Minibinder designs against ribosomal protein L22 like 1

The target is ribosomal protein L22 like 1: SLIARQAFKMAPKKDKKPKKSTWKFNLDLTHPVEDGIFDSGNFEQFLREKVKVNGKTGNLGNVVHIERFKNKIIVVSEKQFSKRYLKYLTKKYLKKNNLRDWLRVVASDKETYELRYFQISQDEDESESED

Starting binder: QLEYFSPKELEERVNLFKSIHRIYWRRFGKEGAERVYRFFKRKWGKKNPELMARLLVLVKKIIAEEEARQ

Predicted starting complex, target first:
Amino acid sequence: SLIARQAFKMAPKKDKKPKKSTWKFNLDLTHPVEDGIFDSGNFEQFLREKVKVNGKTGNLGNVVHIERFKNKIIVVSEKQFSKRYLKYLTKKYLKKNNLRDWLRVVASDKETYELRYFQISQDEDESESED
Amino acid sequence: QLEYFSPKELEERVNLFKSIHRIYWRRFGKEGAERVYRFFKRKWGKKNPELMARLLVLVKKIIAEEEARQ
């Protein structure tokens, strides 16, 4: 029959666009972990303790899921969670662990950050080495 | 202004230097490793003579090993 689906009374379900209810981001820790200067398990635990949900830390429940797989951290949230917030927490961890001087948090694609080494800039201090 | 490091803190910085220096030599060459040395000297070595002495020994050892390879 050709009178296809036109017979449905309702207008197409008003589904405008699906409301976004899940945010997923990745952190690629491969380089510093393989180099032996980064403890991904310790970092995972730091994130579990520091991520705030409803203004409270330690409140992940079923809202934020953090897992570690092959030197990557995957963060999935059922509440709004920005990529920049993940970057902020990562920088905080690097600073706390004296790694901020060697590693930067760099976007590698729109859902992923990675830790990259960067060339240390030369400073003008007087250290022509006094040996 | 001098800064005291406990034996544990001192070893942590020495071990960090060894790791970072090696990583930077591999990734950025000898010049990169030299910048690591100057960074550690500036950040901690000026304030802690014992650390500075340990860094000097390490750098001289690394240079000697490199020259022996030639």

All structures and changes in binding here come from prediction, not measurement.

Design 1 makes the binder mutations L16H and I23R and is predicted to be very harmful relative to the start. No reliable pose emerges. Ile23 had rested against target Asp35, Ile37 and Tyr117, a partly hydrophobic patch that may not suit arginine, but His16 could also be responsible.

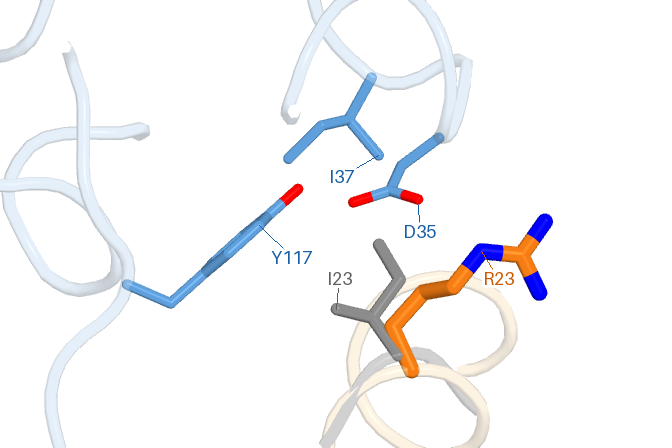
I23R laid onto the earlier pose, with the old side chain gray, the new one orange, and target Asp35, Ile37 and Tyr117 blue. Here and below, any dashes link polar atoms that lie close in one sampled model; the text follows the consensus of the predictions, so the two can differ.

Design 2, F17Y, is predicted to be neutral, so the start remains the best design so far. Neither ring at this helix 1 position keeps contact with the target.

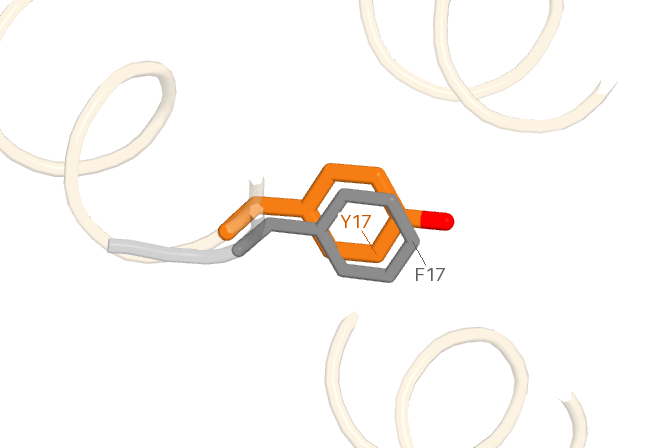
F17Y, with no target residue near enough to draw.

Design 3 combines Y24F and K41Q and is predicted to weaken binding. Tyr24, on helix 1, had hydrogen-bonded to the backbone of target Trp102 and Phe118. Phenylalanine lacks the necessary hydroxyl and touches only target Tyr117. Position 41 makes no lasting contact, so Y24F is the likelier cause.

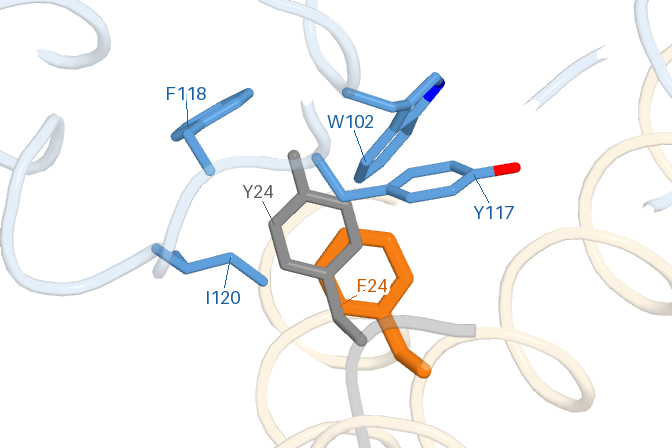
Y24F beside target Trp102, Tyr117, Phe118 and Ile120.

Design 4, I23K with F39I, is strongly disfavored by the calculation. The binder shifts, Lys23 loses target Ile37 and Tyr117, and Ile39 on helix 2 keeps target Trp102 but loses Asp101. Poorer hydrophobic packing at 23 is plausible, though either mutation could contribute.

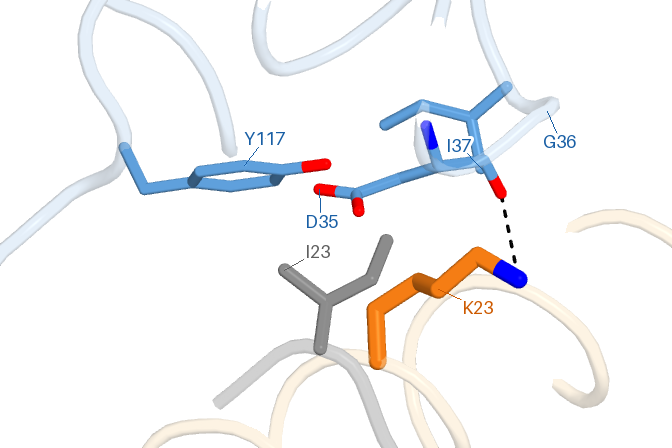
I23K beside target Asp35, Gly36, Ile37 and Tyr117.

Design 5 pairs K18A with F39H and is predicted to strengthen binding. His39 retains phenylalanine's packing on target Asp101 and Trp102, and its polar ring adds a hydrogen bond to Asp101. Binder Arg13 and Leu16 also gain contacts, while Arg26 loses its salt bridge to target Asp35. Ala18 stays off the target but could act indirectly. Both mutations carry forward.

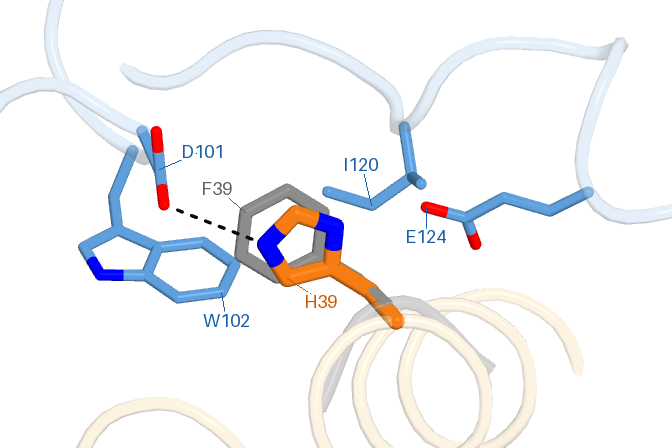
F39H among target Asp101, Trp102, Ile120 and Glu124.

For design 6, L16V with R42G, the predicted effect is negative relative to design 5. Leu16 on helix 1 had reached target Ile37, Asn98 and Leu99, whereas the shorter valine only grazes Asn98. Gly42 gives up a salt bridge to target Glu124 and may loosen helix 2. Either loss could matter.

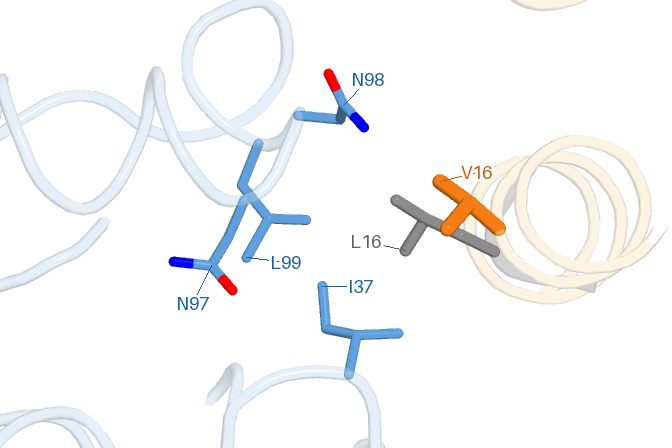
L16V near target Ile37, Asn97, Asn98 and Leu99.

Design 7, F28I with R38M, is predicted to be deleterious. The Phe28 ring on helix 1 had lain against target Tyr117, Phe118 and Gln119. Isoleucine holds none of these, and as the binder moves, its Tyr24 and His39 stop packing on target Trp102. Position 38 has no stable contact before or after.

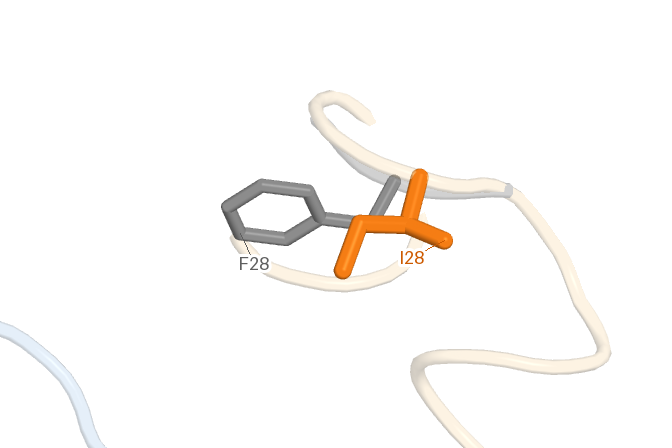
F28I, with the old binder laid onto the new pose and no target residue near enough to draw.

Design 8 introduces F28S and G32S and is predicted to be harmless. Neither serine engages the target, and binder Tyr24 and His39 lose hydrogen bonds, so the contacts do not explain this tolerance. Design 5 remains the best design so far.

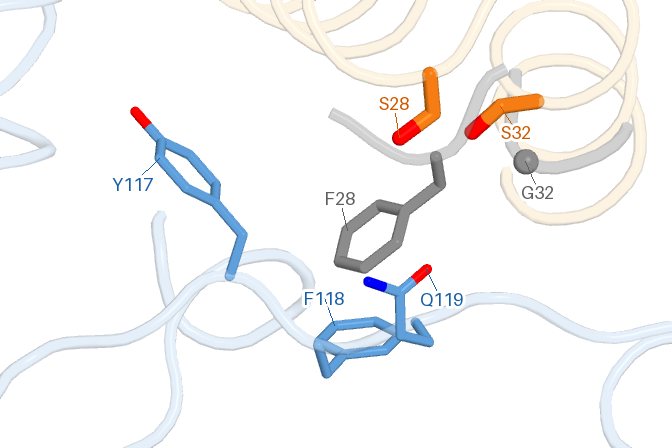
F28S and G32S with target Tyr117, Phe118 and Gln119.

Design 9, Y24S with R42K, is predicted to weaken binding greatly. Serine seems too short to replace tyrosine: the position loses its backbone hydrogen bonds and packing, and the pose changes. Lys42 also forfeits the salt bridge to target Glu124, which may add to the cost.

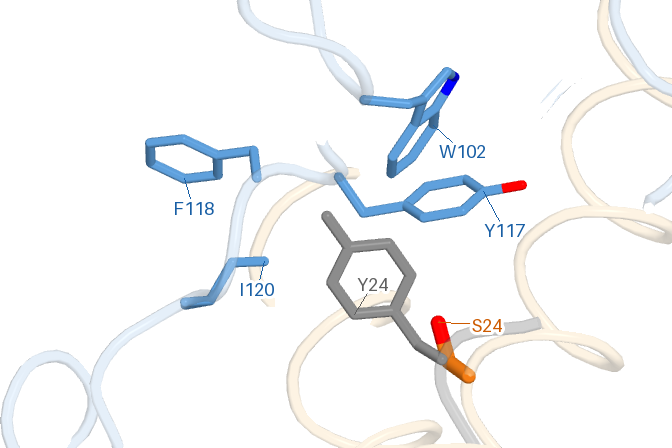
Y24S facing target Trp102, Tyr117, Phe118 and Ile120.

Design 10, H39L, is predicted to be neutral and is not kept. Leucine loses the hydrogen bond to target Asp101 and only brushes Trp102 and Ile120. That bond therefore seems dispensable, and may not account for the gain in design 5.

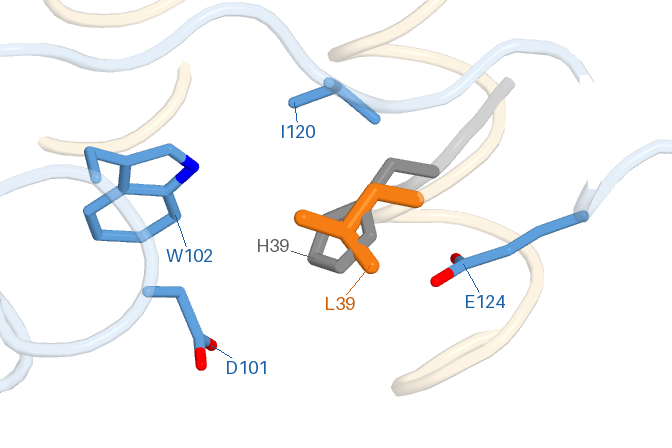
H39L among target Asp101, Trp102, Ile120 and Glu124.

Design 11, F28M, is disfavored by the calculation. Flexible methionine does not take over the ring's contacts, and binder Tyr24 loses its hold on target Trp102. Design 8 tolerates similar losses, however, so they cannot be the whole explanation.

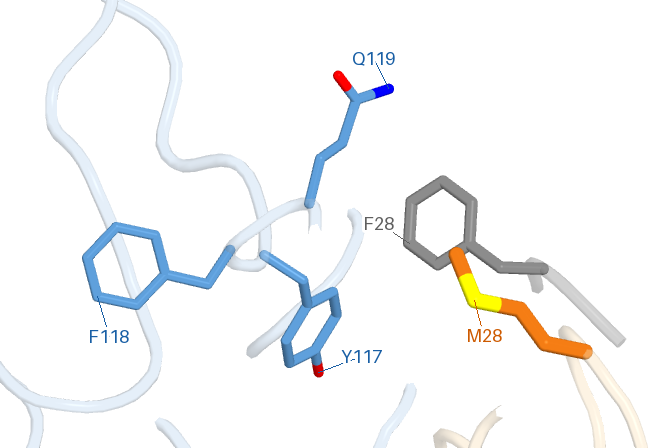
F28M near target Tyr117, Phe118 and Gln119.

In design 12, L16W with Y24L, the predicted effect is strongly negative. The binder cannot be placed with confidence. Leucine cannot make Tyr24's hydrogen bonds, and tryptophan may crowd target Ile37, Asn98 and Leu99, but the effects cannot be separated.

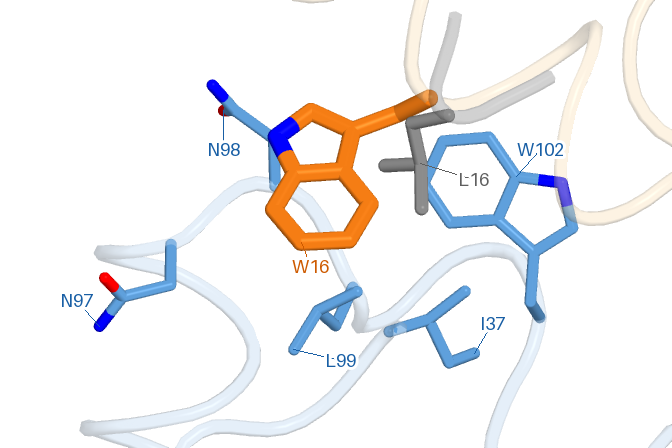
L16W with target Ile37, Asn97, Asn98, Leu99 and Trp102.

Design 13, G32Q, is predicted to be beneficial. Where glycine offered no side chain, glutamine reaches from helix 2 to pack against target Gln119 and Ile120 and hydrogen-bond to the Ile120 backbone. Its length and amide probably suit this loop's available backbone groups. G32Q joins the best design so far.

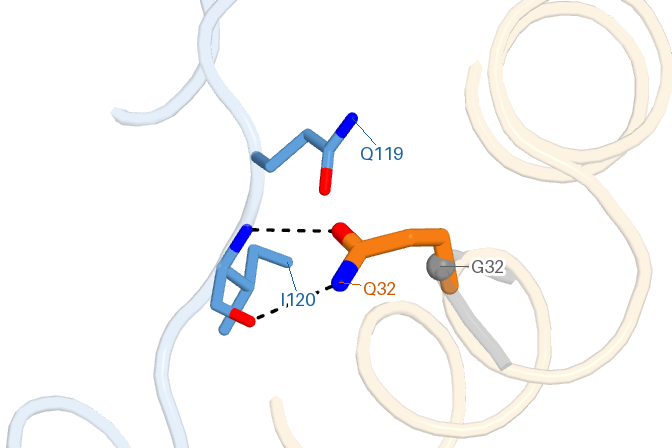
G32Q beside target Gln119 and Ile120.

Design 14, R13E, is predicted to be harmful compared with design 13. Both side chains hydrogen-bond from helix 1 to target Asn98, so the contacts offer no explanation. Repulsion between glutamate and target Asp101 is one possibility.

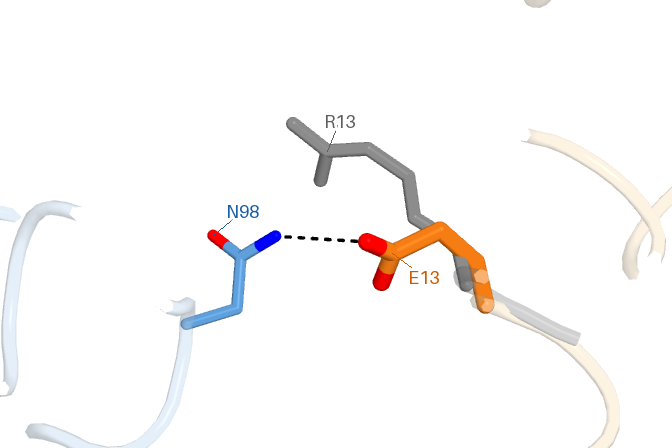
R13E beside target Asn98.

Design 15 combines I23L and Y24G and is predicted to be highly deleterious. Gly24 loses all of tyrosine's contacts, and Leu23 retains only target Asp35. The binder shifts, and its Arg27 and Phe28 leave target Tyr117. Removing Tyr24 probably matters most, though I23L is not tested alone.

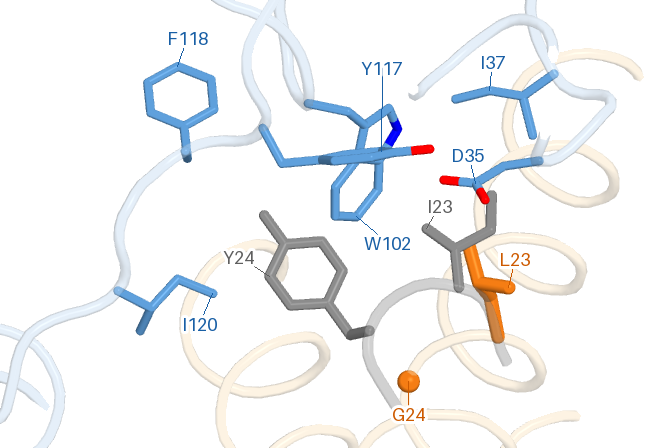
Y24G and I23L with target Asp35, Ile37, Trp102, Tyr117, Phe118 and Ile120.

Design 16, V36Y, is predicted to weaken binding sharply. Valine on helix 2 had fitted against target Trp102 and Ile120, and tyrosine keeps only Trp102. Binder Tyr24 also loses its hydrogen bond to Trp102 and its packing on Ile120, suggesting that the larger ring crowds the center of the interface.

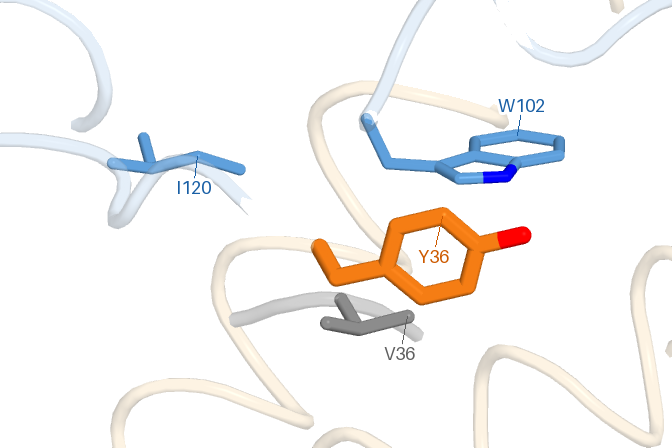
V36Y beside target Trp102 and Ile120.

Design 17, F17Y with F40I, is predicted to be helpful. Tyr17 now rests on target Trp102, while Ile40 on helix 2 preserves contact with the same residue. F17Y alone is neutral in the starting binder, so the smaller Ile40 may make room for it, or the intervening mutations may matter. Both are kept.

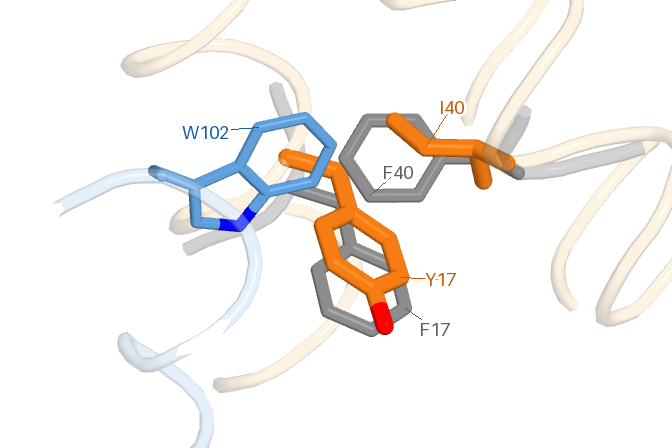
F40I and F17Y around target Trp102.

Design 18, I20M with R27Y, is predicted to be neutral against design 17 and is not kept. On helix 1, Met20 extends its packing from target Trp102 to Ile37 and Tyr117. Tyr27 trades a salt bridge with target Asp35 for a hydrogen bond and loses target His31. The gains and losses may cancel.

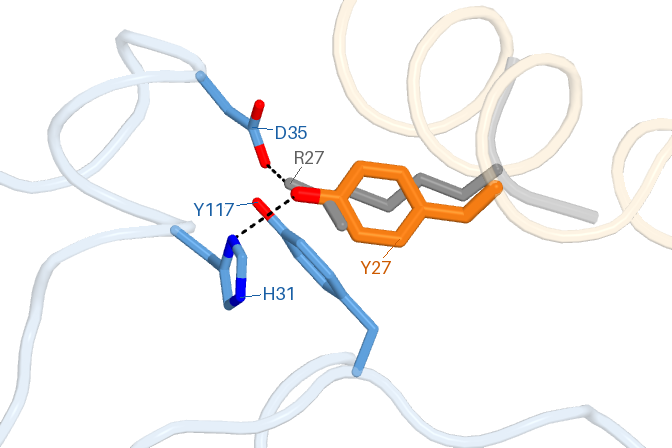
R27Y near target His31, Asp35 and Tyr117.

The best overall is design 17, carrying F17Y, K18A, G32Q, F39H and F40I. The calculation strongly favors it over the start and models its interface with confidence.

Final binder: QLEYFSPKELEERVNLYASIHRIYWRRFGKEQAERVYRHIKRKWGKKNPELMARLLVLVKKIIAEEEARQ

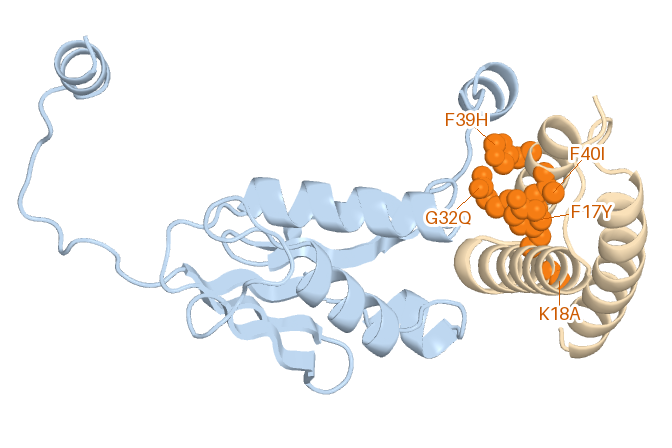
The final complex, with the target pale blue, the binder pale orange and side chains that differ from the start as orange spheres.

Against this target, the predictions favor hydrophobic packing around its Trp102, Tyr117 and Ile120, together with hydrogen bonds to its loop backbone. Binder Tyr24 supplies both, and every design replacing it fares worse, though always alongside another mutation. Binder Tyr17, Ile20, Val36, His39 and Ile40 surround target Trp102, while the long polar side chains of binder Gln32 and Arg35 reach the Ile120 backbone. Aliphatic Leu16 and Ile23 on the binder cover target Ile37. Binder Arg27 and Lys43 pair with the acidic target residues Asp35 and Asp101, and binder Arg13 meets target Asn98.

The predictions leave some freedom at binder positions 20, 27 and 39, and give mixed evidence at 28, where keeping phenylalanine is the cautious choice. They argue against a bulky ring at 36, glutamate at 13 and loss of Tyr24. With less certainty, because the mutations come in pairs, they also disfavor a positive charge at 23 and replacement of Leu16.